# Side-chain replacements in an antibody Fv against SdhE

The target is the FAD assembly factor SdhE from Alphaproteobacteria.

Target sequence: MTEPIELKRKRLLYRSKYCGNKEMDLILGTFAERNLETLSELQLNRYDELIRTPDLDLYDWIIGRKPVPPEFDHDVMKLLQAFKFYVERSESY

Starting Fv, with each chain numbered sequentially: VH: QVQLVQSGAEVKKPGASVKVSCKASGYSFDDYLIHWVRQAPGQGLEWMGWIHPYLGVTNYTQMFQGRVTMTRDTSISTAYMEVSRLRSDDTAVYYCARPPPQQREHQSLDVWGKGTTVTVSS VL: QSALTQPPSASGSPGQSVTISCTGTSSDLEDDGEFSWYQQHPGKAPKLMIYEVSKRPSGVPDRFSGSKSGNTASLTVSGLQAEDEADYYCSSLTVDNKVVFGGGTKLTVL

Computed backbone of the complex, before any changes:
């Protein structure tokens, strides 16, 4: 049974906000709050795969400290890299 | 060394409450969920919930909603789990546990406390 | 409902392989869910043996392996040794983000 897209969005929002280290929860949580509603199902699947990777690797790919592996070098990674989290960071929580 | 050190055994009467502590060391307490898992004598593992130590947000299993309270004191890197209105079938070993670094799936628990035995008898 | 089903027991002789199954029978589990496996010796806390279906934490010997087919995860212990005698639990995550454990399998080394 395929997961309904709205349930997938709720699950991904939850995992973005609460399920990693403090810094990455803020970065991914803010990204997810602003963007998951507009992502296509393919993009949601790509995001899902990204947030299953270790937070330290994901952070280094997003900020450009390490090269992005080819399997993750897609449009959602580009959205994350372009997201201005350090300028638009929320103080919520 | 990453470790979770739990408070000592407790004996309680039905209707009372118990509060178990779990002190973390060797890592950044704020960065990892603390899960609580119990095991009745001769029984399997039963997940109770988690607390997000930085945010204070909790997630409880449905069965314990309303009877369990998970809290923390970040200044001493300690999580707490309290079960109220104890029954004899709450007799169990209560474990705290932490997920591996940087896994957003968060069902895996790689560091465990040694457990706190709670006995509920009249 | 979202229970993970394991056989209550399994056994093998030293040097043999044994496989323990873990089946999710509910739509409450994620379609692409991850499974974990824990070993527990009497009186001890559980020890994580497998996470993300098939990955081993540091210090877990490669004779422990995990796999998944459909909604059934499997833990295989090859080269069975006396110290492998323990209880084994699988675990996964529901779609509403609750952790569930299987009922446990007691592995006996004959």

All structures and binding outcomes here are computed, not measured.

## Light Asn97→Ala

Light Asn97 lies in CDR-L3. Its contacts are unknown, since the starting Fv cannot be placed reliably on the target. With alanine, predicted affinity increases greatly, and this mutant becomes the current lead. The Fv now docks in a defined way, with Ala97 against Tyr14 on a target helix. A methyl group may suit that aromatic surface better than a polar amide does.

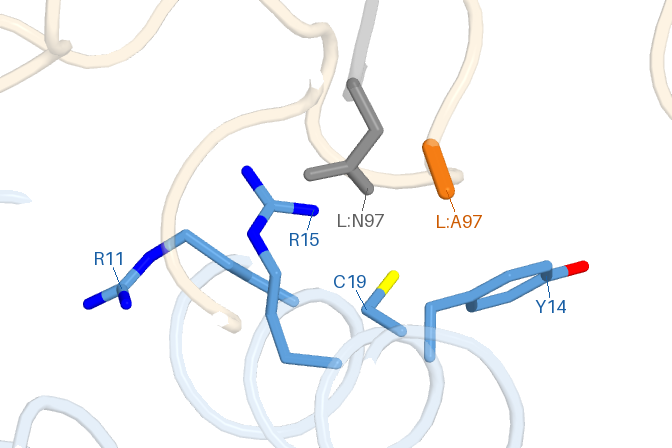
Light Asn97→Ala near target Tyr14 and Arg15, with the old side chain gray, the new one orange and target residues blue. Dashes in these pictures mark polar contacts in a single prediction; the text follows the consensus of the predictions, so the two can differ.

## Heavy Trp50→Arg

Heavy Trp50, in CDR-H2, rests against target Tyr18. Arginine is predicted to diminish binding severely, so tryptophan stays. The mutant has no dependable docking geometry, probably because a flexible, charged chain cannot substitute for the broad, rigid indole.

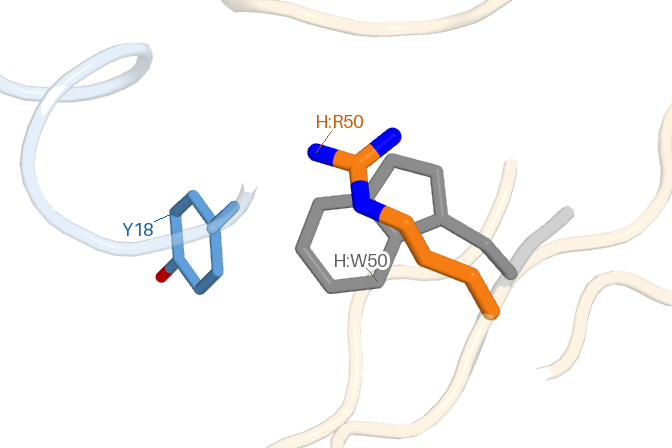
Heavy Trp50→Arg beside target Tyr18.

## Light Leu93→His

Light Leu93 of CDR-L3 lies against target Arg15. Histidine leaves predicted affinity about level with the current lead and is not adopted. It only grazes Arg15, and light Glu30 loses its salt bridge to target Arg11. Neither contact seems decisive.

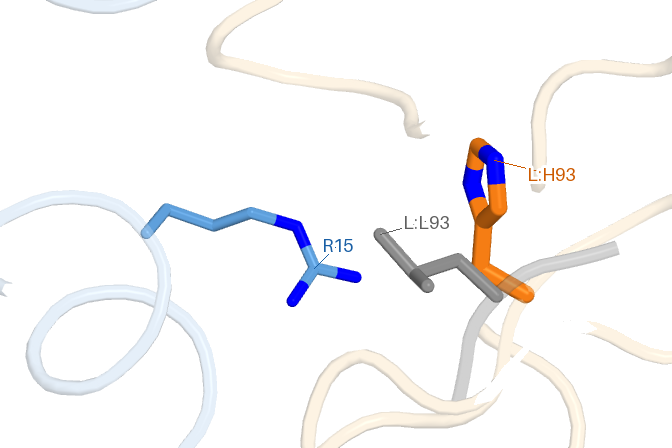
Light Leu93→His beside target Arg15.

## Heavy Leu55→Gly

Heavy Leu55 is another CDR-H2 residue touching target Tyr18. Glycine is computed to be strongly unfavorable, and leucine is retained. Position 55 loses steady contact with the target, while heavy Asp30 parts from target Lys22 and heavy Tyr54 from target Leu26, although light Val95 gains target Leu7. Removing the side chain likely both uncovers Tyr18 and loosens the loop.

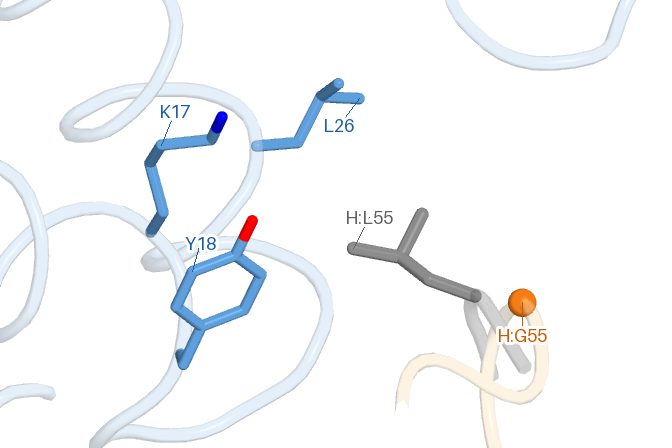
Heavy Leu55→Gly near target Lys17, Tyr18 and Leu26.

## Heavy Glu105→Ala

In CDR-H3, heavy Glu105 leans on target Arg52 without forming a salt bridge. With alanine the modelled interface improves, and the mutant becomes the current lead. Ala105 still touches Arg52, so the contacts do not explain the gain. Perhaps it avoids the cost of stripping water from a carboxylate.

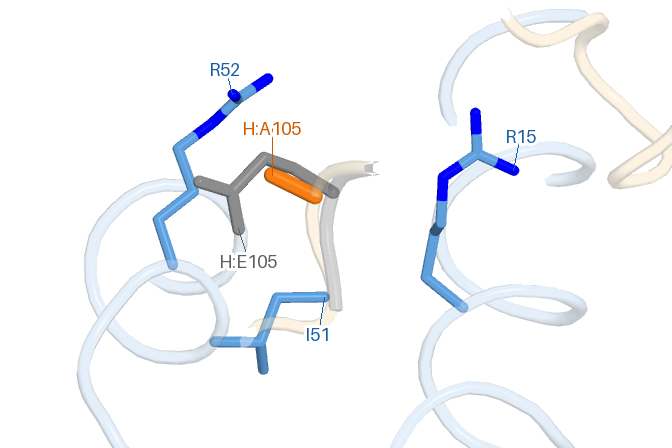
Heavy Glu105→Ala near target Arg15, Ile51 and Arg52.

## Heavy Pro100→Val and light Glu34→Tyr

Heavy Pro100, in CDR-H3, has no lasting target contact, whereas light Glu34, in CDR-L1, forms a salt bridge with target Arg52. Together the replacements are expected to enhance affinity, and both enter the current lead. Val100 also stays clear of the target, and Tyr34 merely brushes Arg52. However, heavy Gln102 and Gln107 gain hydrogen bonds to the backbones of target Asp55 and Cys19, respectively. CDR-H3 may be seated better, though neither replacement can be credited alone.

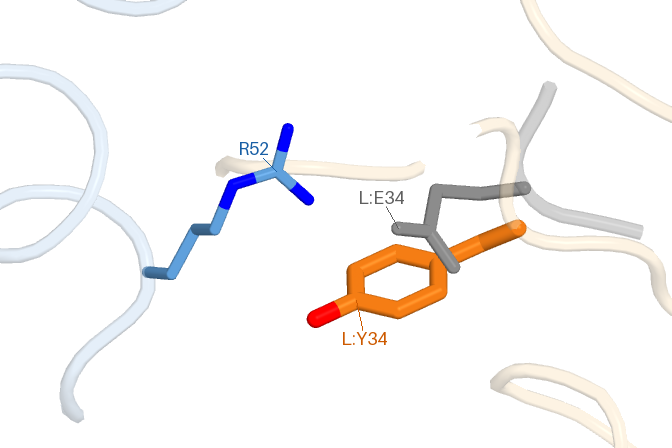
Light Glu34→Tyr beside target Arg52.

## Light Asp96→Tyr

Light Asp96, in CDR-L3, contacts target Tyr14. Tyrosine makes little difference to predicted binding, and the current lead stands. The ring touches target Lys10 as well as Tyr14, and the backbone of light Leu93 gains a hydrogen bond to target Arg15. Extra contacts evidently need not bring a computed benefit.

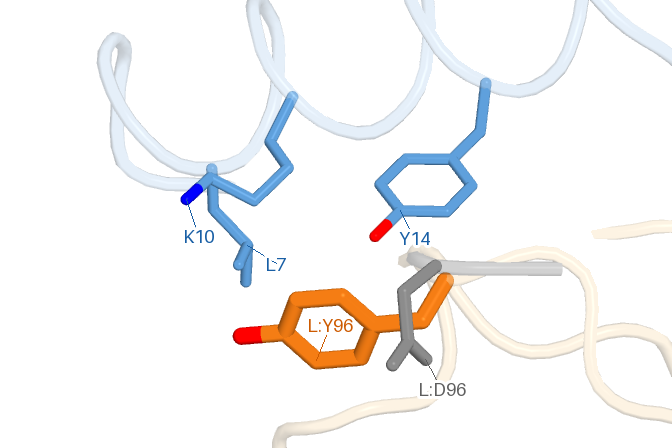
Light Asp96→Tyr near target Leu7, Lys10 and Tyr14.

## Heavy Arg104→Gly

Heavy Arg104 extends from CDR-H3 among target Cys19, Gly20, Met24, Leu28 and Ile51. It forms salt bridges with target Asp25 and Asp55 and hydrogen bonds to the backbones of target Arg15 and Ser16. With glycine, predicted affinity decreases sharply, so arginine stays. No reliable complex emerges, as might be expected when one replacement removes packing, charge pairing and hydrogen bond donors at once.

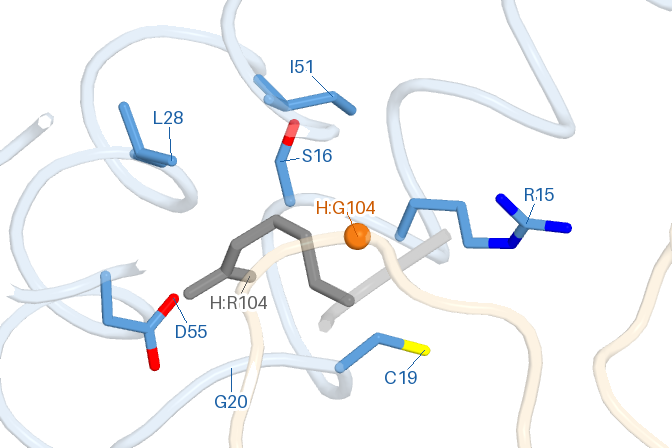
Heavy Arg104→Gly amid target Arg15, Ser16, Cys19, Gly20, Leu28, Ile51 and Asp55.

## Heavy Arg104→Pro

Proline now takes the place of the same arginine, which pairs with target Asp25 and Asp55. This replacement is computed to be highly unfavorable and is discarded. Again the Fv has no well-defined placement. Flexible glycine and rigid proline fare alike, which points to the missing arginine side chain, more than loop stiffness, as the cause.

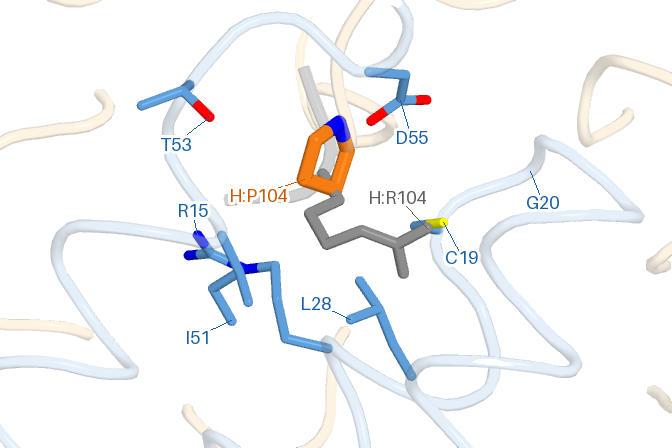
Heavy Arg104→Pro amid target Arg15, Cys19, Gly20, Leu28, Ile51 and Asp55.

## Light Thr94→Tyr

Light Thr94, in CDR-L3, hydrogen-bonds to target Arg15 through its backbone. Tyrosine is predicted to be roughly neutral and is not kept. The bond survives, as it requires no particular side chain. The backbone of light Val95 gains a bond to Arg15 while that of heavy Ala105 loses one, and light Asp31 lets go of target Thr2 and the backbone of target Glu3.

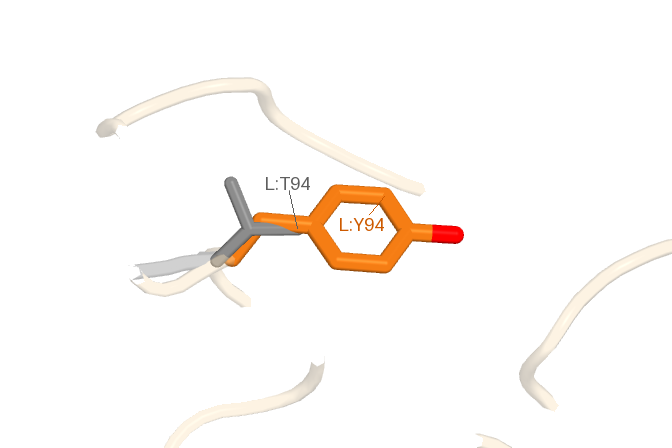
Light Thr94→Tyr, with no target residue near enough to draw.

## Light Asp31→Tyr

Light Asp31 of CDR-L1 touches target Met1, Thr2 and Glu3 and hydrogen-bonds to the Glu3 backbone. With tyrosine the modelled interface is about as good as before, so the current lead is unchanged. The ring touches the same residues without the hydrogen bond. This terminal stretch of the target is probably mobile and undemanding.

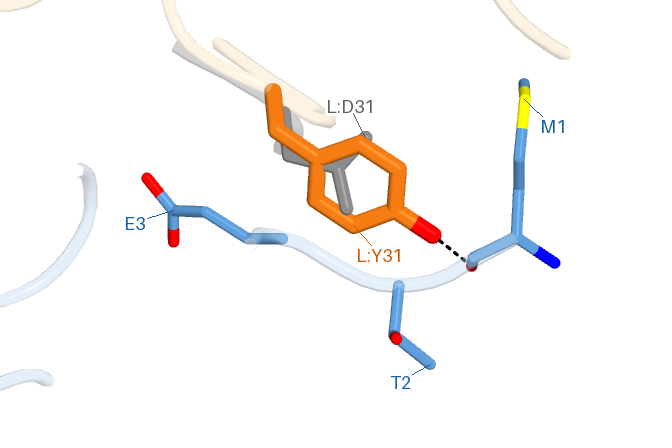
Light Asp31→Tyr beside target Met1, Thr2 and Glu3.

## Heavy Tyr54→Asn and heavy Val57→Lys

In CDR-H2, heavy Tyr54 meets target Lys22 and Leu26, and heavy Val57 meets target Tyr18. Predicted affinity holds roughly steady with the two replacements, and neither is carried forward. Asn54 keeps Lys22 but loses Leu26, while Lys57 still reaches Tyr18, perhaps through its methylene groups. Both positions appear tolerant, although opposing effects could be cancelling.

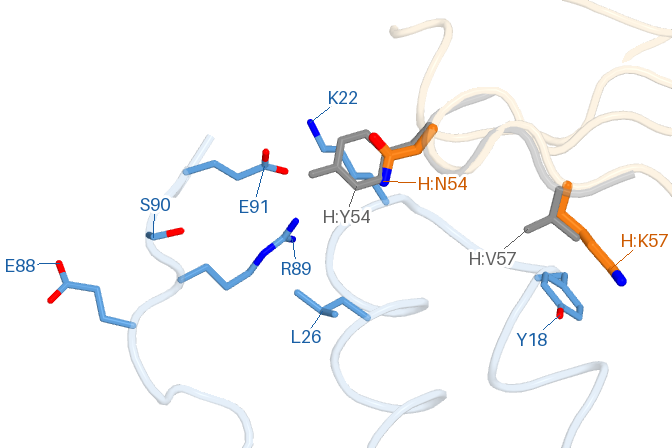
Heavy Tyr54→Asn and Val57→Lys near target Tyr18, Lys22 and Leu26.

## Heavy Val57→Trp

Here heavy Val57, the neighbor of target Tyr18, is replaced alone. Tryptophan is expected to reduce affinity greatly, and valine remains. The Fv shifts, placing Trp57 against target Lys17, Asp25 and Gly29. Heavy His52 leaves Tyr18 for Asp25, which heavy Leu55 also now touches. Heavy Asp31 trades its contacts with target Asn21 and the Lys22 backbone for a salt bridge to Lys22. The rigid indole is probably too bulky for a site that accepts valine or a pliable lysine.

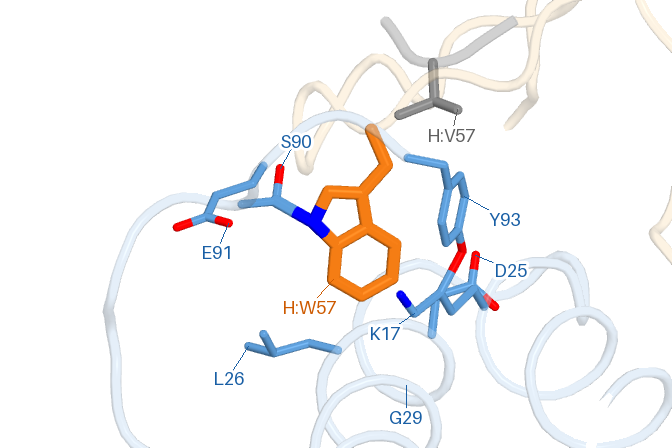
Heavy Val57→Trp near target Lys17, Asp25, Leu26 and Gly29.

## Heavy Tyr54→Trp

Heavy Tyr54, lying against target Lys22 and Leu26, is now replaced alone. Computed binding hardly moves with tryptophan, and the current lead keeps tyrosine. Like asparagine, Trp54 retains only Lys22, suggesting that the Leu26 contact is dispensable. Farther away, the light Val95 backbone bonds to target Arg15, while light Glu30 and Asp31 lose packing with target Arg11 and Thr2, respectively.

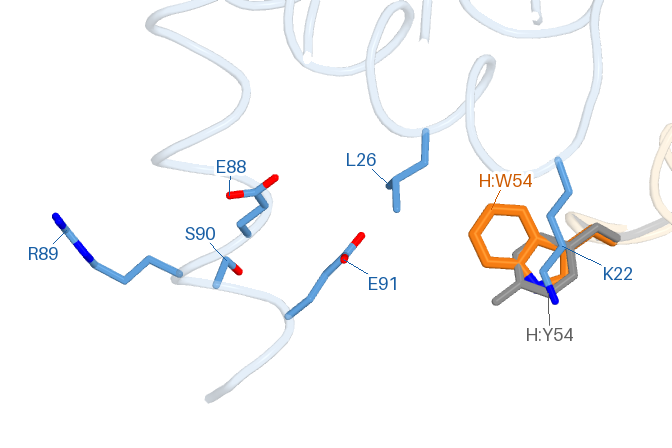
Heavy Tyr54→Trp near target Lys22 and Leu26.

## Heavy Ala105→Asp and light Ala97→Asn

In the current lead, heavy Ala105 touches target Arg52 and bonds through its backbone to target Arg15, while light Ala97 rests on target Tyr14. With aspartate at 105 and the original asparagine at 97, the modelled interface deteriorates sharply, so both alanines stay. Asp105 forms a salt bridge with Arg52 but loses the backbone bond, and Asn97 touches Tyr14 and hydrogen-bonds to Arg15. Heavy Asp30, Leu33 and Gln102 lose contacts with target Lys22, Tyr18 and the Asp55 backbone, respectively. The new polar pairings may not repay desolvation and these losses. That fits the earlier gains with alanine, but the two effects cannot be separated here.

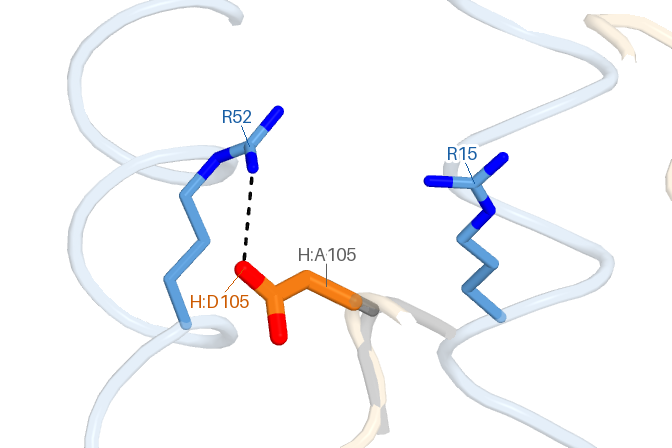
Heavy Ala105→Asp near target Arg15 and Arg52.

## The resulting Fv

The best design carries light Asn97→Ala and Glu34→Tyr with heavy Pro100→Val and Glu105→Ala. Its predicted binding far exceeds that of the starting Fv, and its interface is modelled with confidence.

Final sequence: VH: QVQLVQSGAEVKKPGASVKVSCKASGYSFDDYLIHWVRQAPGQGLEWMGWIHPYLGVTNYTQMFQGRVTMTRDTSISTAYMEVSRLRSDDTAVYYCARPVPQQRAHQSLDVWGKGTTVTVSS VL: QSALTQPPSASGSPGQSVTISCTGTSSDLEDDGYFSWYQQHPGKAPKLMIYEVSKRPSGVPDRFSGSKSGNTASLTVSGLQAEDEADYYCSSLTVDAKVVFGGGTKLTVL

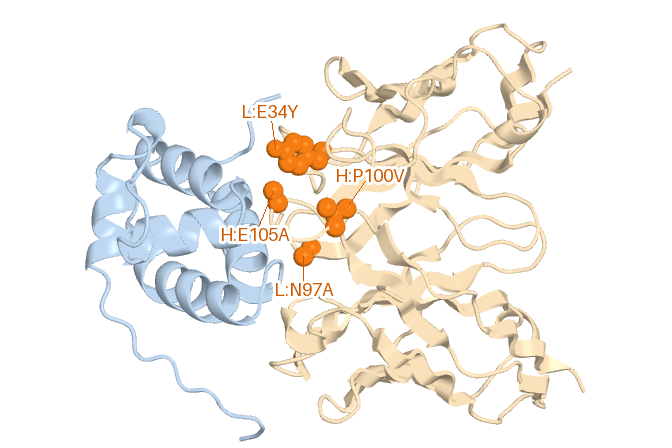
The final complex, with the target pale blue, the Fv pale orange and side chains that differ from the start as orange spheres.

## What SdhE wants from a binder

The predictions favor an arginine at heavy 104, long enough to pack among target Met24, Leu28 and Ile51 while pairing with target Asp25 and Asp55. They also favor nonpolar cover for target Tyr18, supplied by heavy Trp50 and Leu55, with a side chain less bulky than tryptophan at heavy 57. Small, uncharged alanine is preferred at light 97, against target Tyr14, and at heavy 105, against target Arg52. Heavy Val100 and light Tyr34 are supported only as a pair.

Heavy 54 and light 31, 93, 94 and 96 accept the replacements tried without computed gain. The predictions argue against removing heavy Arg104, stripping or crowding the cluster around target Tyr18, and assuming that a nearby target arginine calls for an acid: both mutants that remove an acid beside Arg52 are predicted to boost binding.